# A minibinder against a Mycoplasma phosphoesterase

The target was a phosphoesterase from Mycoplasma, possibly one domain of the full protein: MKKILAISDNHGNKKIVDKILSIEEYDLAIHLGDSEFDSKWANSRFDYAVEGNNDFNGLPLEIKFTFEGLNFLIMHGHTRGIYVHNWDNLPIKIAKQENIDVLIHGHSHIPYIIEKQGVFTSCPGSTTIPRTSDGPTYSVYTIKNRKIYGEIKSIPML

The starting design was a minibinder of 81 residues: QLRLPNTQRFFFEGPDTPFNKEDYREMARELFGLSDEEFDRELERVMREFGGPETPGFDQKLMQQLAEVYDERMREELARQ

The predicted pose of the binder on its target:
């Protein structure tokens, strides 16, 4: 069984990122953009990291990879027009258009997981600037034999 | 450090993946700390109350049931503290 840890939209808060990386078990770590740090910071912490709209670090805008028999597409989402008004439909359309199994994105600061129309889409939310009553969040995905289980985790920072 | 179980949980199964009891037993153990006996009991409950592996939505219902057992255990532990 393999785990992916996903963090997004920390907006300059590296301490919360390092805390999450220290407490979670994972086989793969990904960052969905708006870290507001350089590529050295991101690549030292994450196996895959993308550039967000508040980043100027030269990281890829999108990354495709295969992991545990599933095809992933990750992005911040700003370049595709993903935001607060379409988070529950546009990512699904993109995933189907790109013929991928799993799309994970940032940008909206709205944590969610949807399985619909044969695709899995998710956003970890923001560790720092939440836009929902869920508060600050990140996500963990567990994968076994092409099965994926996802969890949005609230940060116990107090 | 106390955290209430207020997390979204979802399950995705790739197309044409047959039901594999041992995969779910491993997931129950690793994600929810359930013994094989606890898993077998919950699997039996789902099959009795919802339907067998061929029933649409079976895998999702099974994972939801396992997560509910975990959440109840966590609530009971919180109440003792």
């Amino acid at each position: 069984m393999k785990k992916i840890l996903a963090i997004s939209d920390n907006h300059g808060n590296k301490k919360i990122v390092d805390k999450i990386l220290s407490i979670e078990e994972y086989d793969l770590a990904i960052h969905l953009g708006d870290s507001e740090f350089d590529s050295k910071w991101a690549n030292s912490r994450f196996d895959y990291a993308v550039e967000g709209n508040n980043d100027f670090n030269g990281l890829p805008l999108e990354i495709k990879f295969t992991f545990e028999g599933l095809n992933f597409l990750i992005m911040h989402g700003h370049t595709r027009g993903i935001y607060v008004h379409n988070w529950d439909n546009l990512p699904i359309k993109i995933a189907k258009q790109e013929n991928i199994d799993v799309l994970i994105h940032g940008h909206s600061h709205i944590p969610y997981i949807i399985e619909k129309q044969g695709v899995f889409t998710s956003c970890p939310g923001s560790t720092t600037i939440p836009r929902t009553s869920d508060g600050p969040t990140y996500s963990v995905y567990t994968i076994k034999n092409r099965k994926i289980y996802g969890e949005i985790k609230s940060i116990p920072m107090l | 450090q106390l955290r209430l179980p207020n997390t979204q949980r979802f399950f995705f199964e790739g197309p044409d993946t047959p039901f594999n009891k041992e995969d779910y037993r491993e997931m129950a153990r690793e994600l929810f700390g359930l013994s094989d006996e606890e898993f077998d009991r919950e699997l039996e409950r789902v099959m009795r109350e919802f339907g067998g592996p061929e029933t649409p939505g079976f895998d999702q219902k099974l994972m939801q049931q396992l997560a509910e057992v975990y959440d109840e255990r966590m609530r009971e532990e919180l109440a003792r503290q």

The site lay along the target strand from K147 to I152 and took in neighboring strands, the loop at N145 and R146, and the N-terminal M1. The binder paired its own strand, R9 to F12, with this sheet edge and laid its first helix alongside. All structures and outcomes here were computed by a structure prediction model, not measured, and real binding may differ.

Each trial made substitutions in the parent sequence, meaning the best binder found up to that point.

## The N-terminal loop and the strand

Trial 1 combined Q1L, R3Q and Q8Y in the binder's opening loop, where Q1 had rested on target P156, R3 on target S154 and Q8 on target I152. Given these substitutions, the model expected diminished binding. The variant could not be placed reliably on the target, and the loss could not be assigned to any one change.

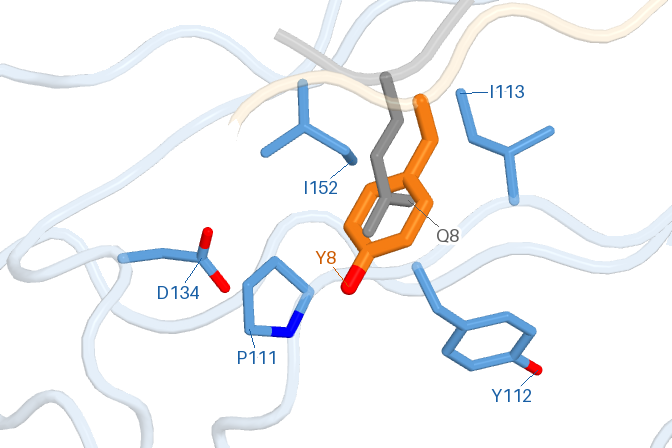
Q8Y beside target P111, Y112, I113, D134 and I152, with the old side chain in gray, the new one in orange and target residues in blue. Here and below, any dashes link polar atoms that lie close in one sampled model; some don't hold up in repeat predictions, and the text doesn't count them.

Trial 2 made F10T in the strand. F10 had packed against target I113 and formed a backbone hydrogen bond with target G150. Introducing threonine brought a large improvement in predicted binding, and the variant became the parent sequence. T10 kept the pairing with G150, lay against target I113, I114 and E115, and added a hydrogen bond to the backbone of I113. Binder R9 lost its hydrogen bond to target Y149 but gained packing on target E151. Threonine is branched at the β-carbon, which favors strands, and its hydroxyl probably suited the exposed backbone here better than a bulky ring did.

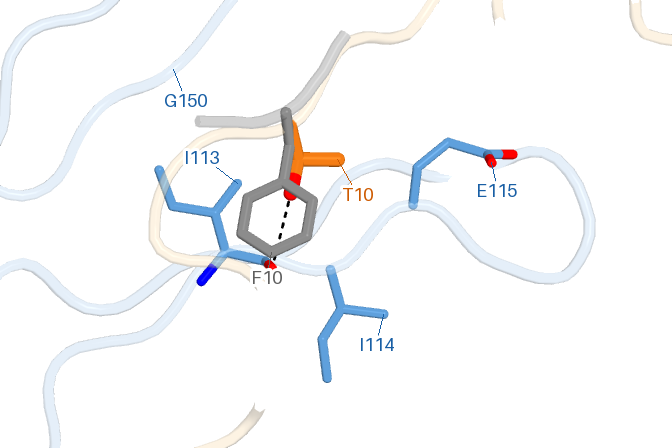
F10T with target I113, I114, E115 and G150.

Trial 3 made T7S just before the strand, where T7 had no lasting contact with the target. The predicted outcome was no real change in binding, and the parent sequence stood. S7 touched target Y112 and paired its backbone with target I113, while binder Q8 gained a hydrogen bond to target D134. Such bonds at the margin of an interface may do little more than replace bonds to water.

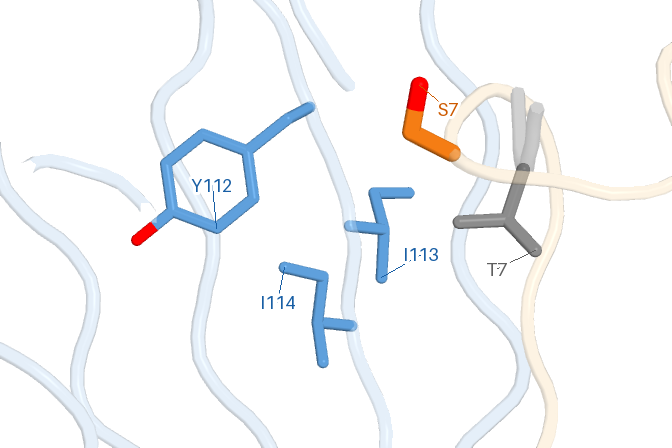
T7S with target Y112, I113 and I114.

## The first helix and the strand's surroundings

Trial 4 paired Y24N with E30R in the first helix. Y24 had lain against target K147, and E30 against target M1. From what the model said, the pair likely weakened binding greatly. No dependable placement remained. Asparagine gave up the ring that had covered the lysine and is a poor helix former, while arginine reversed a charge near the target's lysines. Either could have been responsible.

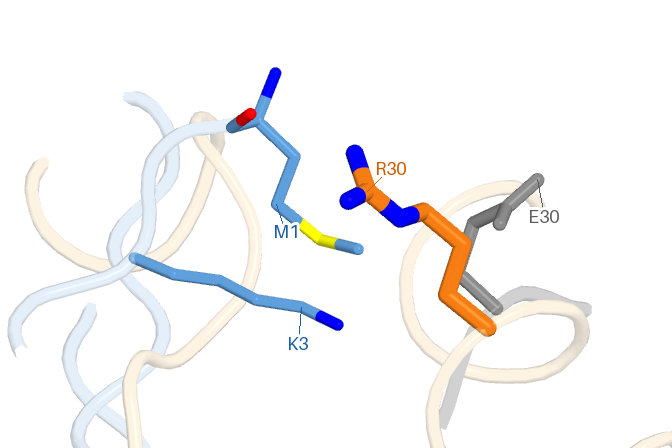
E30R near target M1 and K3, with the variant superposed on the parent's pose.

Trial 5 combined L4R with F11Y. L4, in the opening loop, had only grazed target D134, and F11, in the strand, had packed against target K147 and Y149. Given this pair, the model expected poorer binding, so neither was kept. R4 found no regular partner, while Y11 retained the old contacts and also reached target I148. The contacts did not explain the decline.

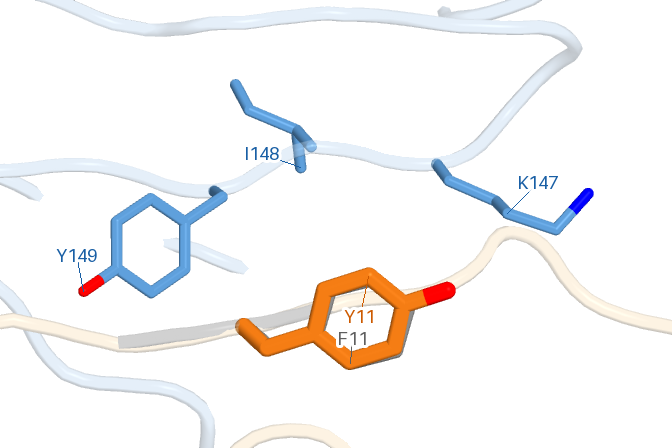
F11Y with target K147, I148 and Y149.

Trial 6 made L4A, shortening the leucine that brushed target D134. Introducing alanine produced no shift in predicted binding, and the parent sequence was retained. A4 stayed clear of the target, although binder T7 gained a backbone hydrogen bond with target I113 and binder Q8 a hydrogen bond to D134. The leucine had apparently contributed little.

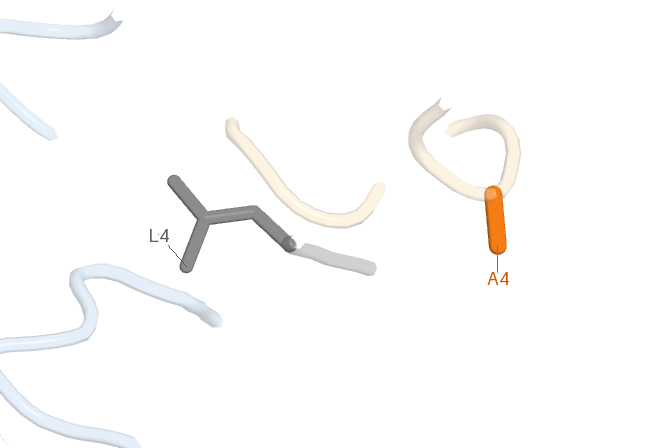
L4A, with the old binder superposed on the new pose and no target residue near enough to draw.

Trial 7 combined T10F with G14P. T10 had hydrogen-bonded to the backbones of target I113 and G150, and G14, in the loop after the strand, to that of target R146. The predicted outcome was a large loss of binding. The model no longer settled on an arrangement for the complex. Restoring phenylalanine undid the favorable change of trial 2, and proline, which lacks an amide hydrogen and restricts the backbone, may have added to the cost.

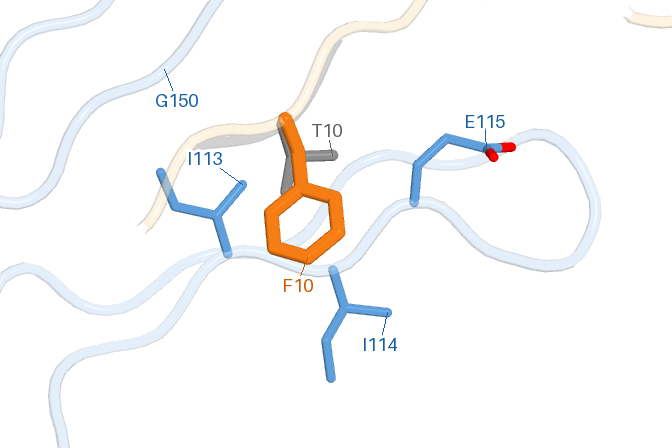
T10F with target I113, I114, E115 and G150.

Trial 8 paired D16N with F32Y. D16, in the same loop, had lightly touched target R146, and F32, in the first helix, had packed against target Y149. From what the model said, these substitutions likely diminished binding severely. The binder's position became uncertain. Both changes were chemically modest, but one removed a negative charge near an arginine and the other put a hydroxyl into a hydrophobic contact. Their effects were not separated.

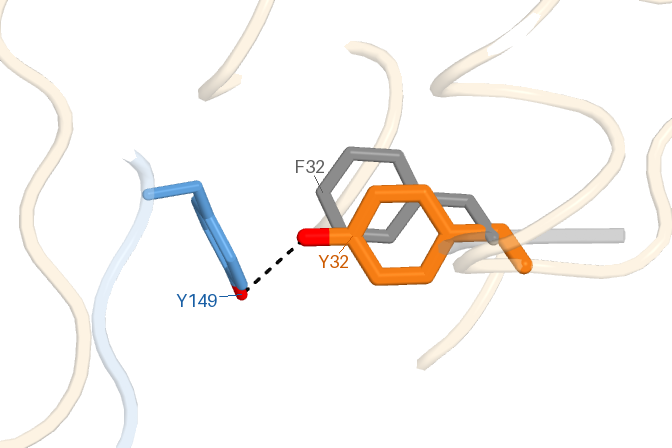
F32Y beside target Y149.

## The third helix and the loops flanking the strand

Trial 9 combined T7S with A67E in the third helix. Neither T7 nor A67 had maintained contact with the target. Given the two substitutions, the model expected improved binding, and both entered the parent sequence. S7 merely brushed target I152, but E67 reached target Y149, packing against it and forming a hydrogen bond. Binder E26 also gained packing on target M1. Since T7S alone had been neutral, A67E was the likelier source of the gain: glutamate suits a helix and is long enough to accept a hydrogen bond from a tyrosine beyond alanine's reach.

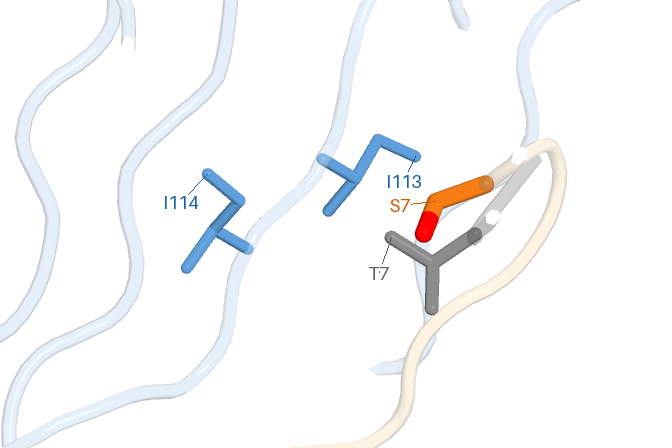
T7S with target I113 and I114.

Trial 10 paired L2Y with Q8K in the opening loop. L2 had no regular partner, whereas Q8 hydrogen-bonded to target D134 and met target I152 through both packing and backbone pairing. Introducing the pair brought a steep decline in predicted binding. Y2 remained away from the target, and K8 kept the I152 contacts while forming a salt bridge with D134. Farther off, binder T17 exchanged its hydrogen bond to target R146 for packing on target K147, and binder D23 lost its packing on K147. These shifts did not clearly explain so large a decline, but a new salt bridge was evidently no guarantee of a better design.

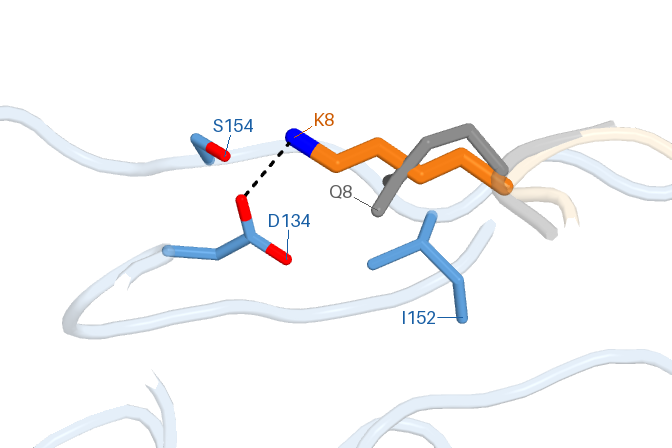
Q8K with target D134, I152 and S154.

Trial 11 combined L4F with G14P. L4 made no persistent contact in this parent sequence, and G14 still had its backbone hydrogen bond with target R146. The predicted outcome was a large loss of binding. No reliable pose was found. Proline may have disturbed the loop in this sequence context, though a contribution from F4 could not be excluded.

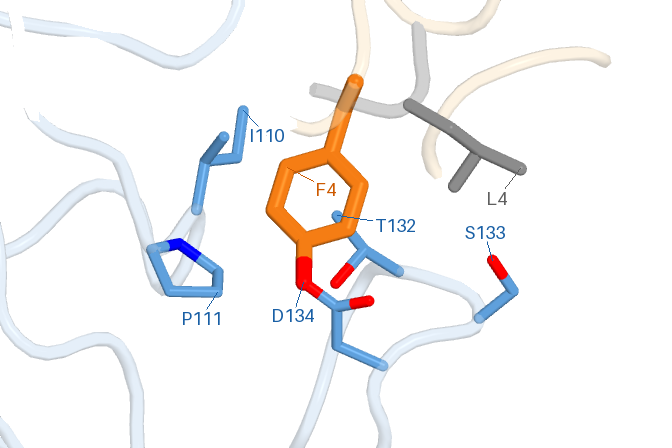
L4F with target I110, P111, T132, S133 and D134.

Trial 12 made L4F, E13S and G14P together. L4 had been free of the target, E13 had rested against target K147, and G14 had bonded to the backbone of target R146. From what the model said, this combination likely enhanced binding, and all three were carried forward. F4 made no lasting contact, S13 stayed against K147, and P14 replaced the backbone bond with packing on target L70 and R146.

Only E13S distinguished this variant from that of trial 11, so serine made the difference in this background. Its unchanged contact did not show why. A smaller neighbor may have let the loop accommodate proline and bring the ring against L70, but E13S was never tested alone.

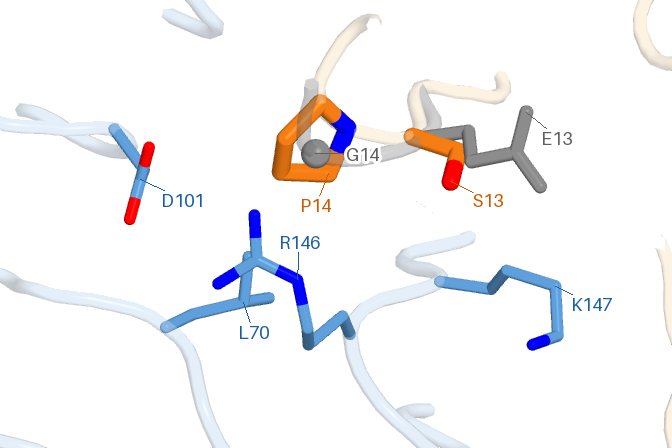
G14P and E13S with target L70, D101, R146 and K147.

## The helix face at target M1 and K144

Trial 13 paired N6G with M27F. N6, in the opening loop, had no steady partner, while M27, in the first helix, nestled among target M1, K144 and K147. Given these substitutions, the model expected greatly diminished binding. It could not position the variant with confidence. A rigid ring might have fitted poorly where flexible methionine had lain, although glycine could also have loosened the loop.

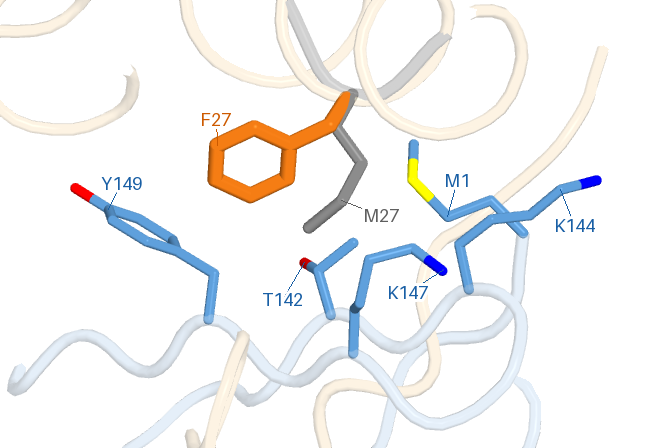
M27F with target M1, T142, K144, K147 and Y149, the variant superposed on the parent's pose.

Trial 14 combined N6G, E26D and M27F. Besides the uninvolved N6 and the closely packed M27, this changed E26, which hydrogen-bonded to the backbone of target M1 and both packed and formed a salt bridge with target K144. Introducing all three caused a large decline in predicted binding. Again there was no dependable pose, so shortening the neighboring acid had not rescued the previous pair.

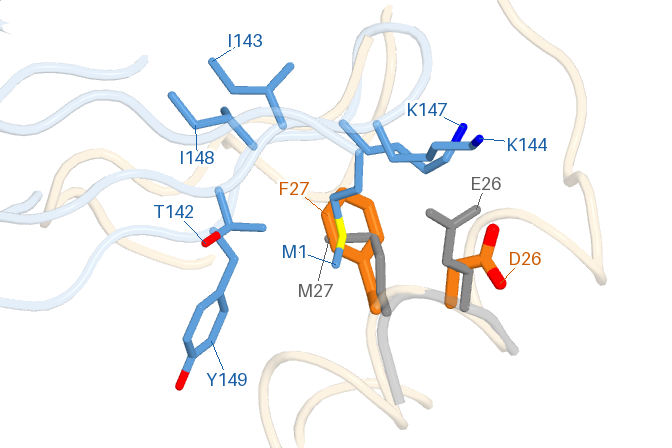
M27F and E26D with target M1, T142, K144, K147 and Y149, the variant superposed on the parent's pose.

Trial 15 made N6G, E26D and A79R. E26 had linked target M1 and K144, while N6 and the third-helix residue A79 had no regular contacts. The predicted outcome was no real change in binding, and the parent sequence stood. D26 kept the salt bridge to K144 but lost the packing and the hydrogen bond to M1. G6 grazed target D134 and I152, and R79 did not engage the target. The charge at position 26 seemed to matter more than its reach.

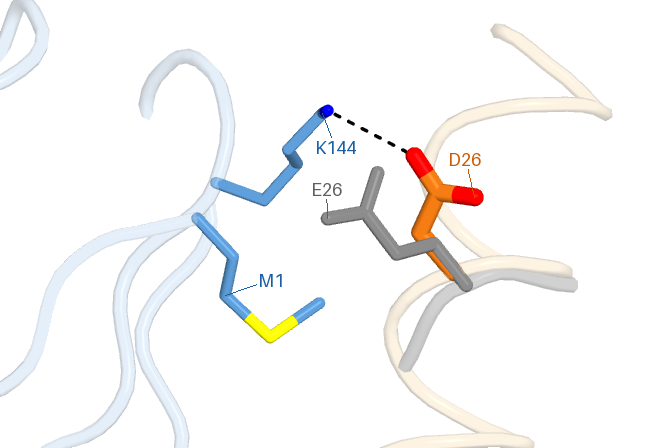
E26D with target M1 and K144.

Trial 16 made M27F alone, replacing the methionine that lay among target M1, K144 and K147. From what the model said, this likely diminished binding sharply. The binder again lacked a reliable placement, so M27F was sufficient to account for the losses in trials 13 and 14. Both side chains are hydrophobic, which pointed to shape: unbranched methionine can bend into a space that a flat, wide ring probably could not enter.

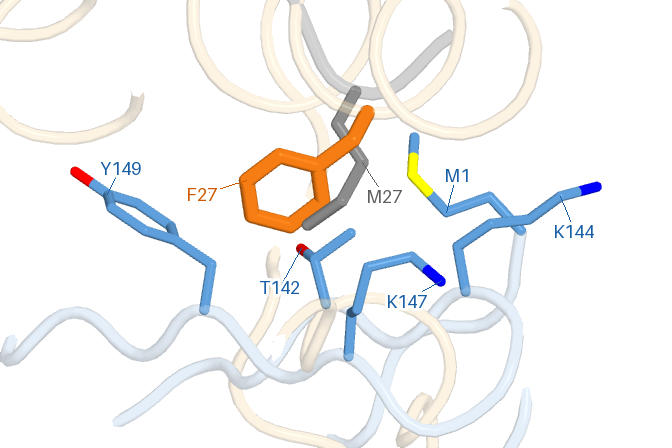
M27F with target M1, T142, K144, K147 and Y149, the variant superposed on the parent's pose.

Trial 17 made E30M, about one helical turn farther along, where E30 had packed against target M1. Given this substitution, the model expected unaltered binding, and it was not adopted. M30 made the same contact, suggesting that the length of the side chain served here and a negative charge was dispensable.

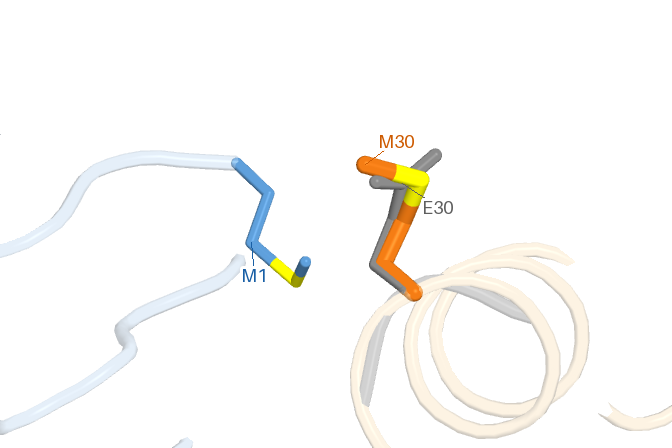
E30M beside target M1.

Trial 18 paired N6G with E26D, again changing the uninvolved loop asparagine and the glutamate that joined target M1 and K144. Introducing them produced no shift in predicted binding, leaving the parent sequence in place. G6 faintly touched target W87, and D26 retained only the salt bridge with K144. This agreed with trial 15 and suggested that A79R had mattered little there.

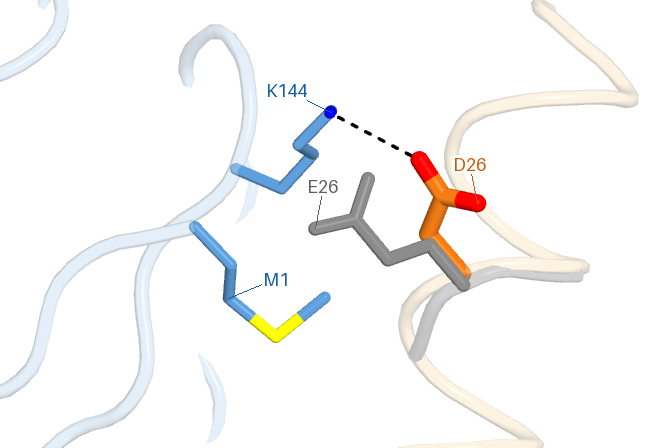
E26D with target M1 and K144.

## The assembled interface

The best design came from trial 12 and carried L4F, T7S, F10T, E13S, G14P and A67E. It was predicted to bind far better than the starting design, with a confidently modelled interface.

Its sequence was: QLRFPNSQRTFFSPPDTPFNKEDYREMARELFGLSDEEFDRELERVMREFGGPETPGFDQKLMQQLEEVYDERMREELARQ

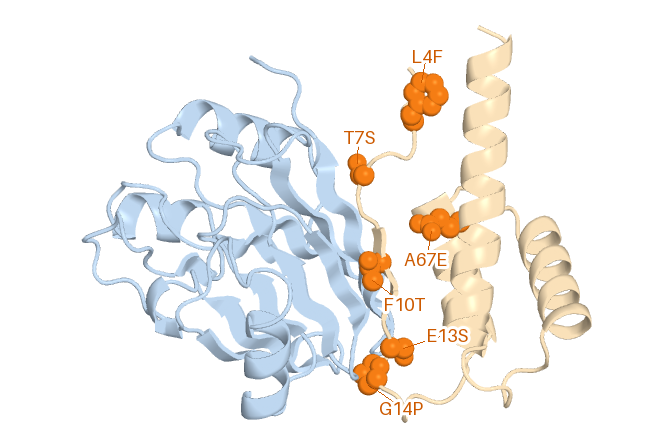
The whole final complex, with the target in pale blue, the binder in pale orange and side chains that differ from the start as orange spheres.

## What the target wants from a binder

The predictions favored a binder that extended the target's sheet, with Q8, T10 and F12 pairing with the backbones of target I152, G150 and I148. At position 10 they strongly preferred small, hydroxyl-bearing threonine, which bonded to target I113, over phenylalanine. Aromatic rings were retained at F11, against target K147 and Y149, and at F12, against target V119, F120 and I148, although F12 was never varied. In the following loop, proline at 14 was favored only in the variant that also had serine at 13.

On the helices, the favored design placed acids opposite the target's lysines, with D23 at K147 and either glutamate or aspartate at position 26 for K144. Position 27 called for flexible methionine. Binder L31, F32 and M63 surrounded target Y149, and a glutamate at 67 supplied a hydrogen bond to it. Position 30 accepted glutamate or methionine, and loop positions 4, 6 and 7 tolerated some change.

The clearest things to avoid were phenylalanine at 10 or 27 and proline at 14 beside glutamate at 13. Variants that changed Q8, F11, D16, Y24 or F32, or put arginine at 30, also fared worse in the predictions, but each carried other substitutions, so the evidence against any one of them was weaker.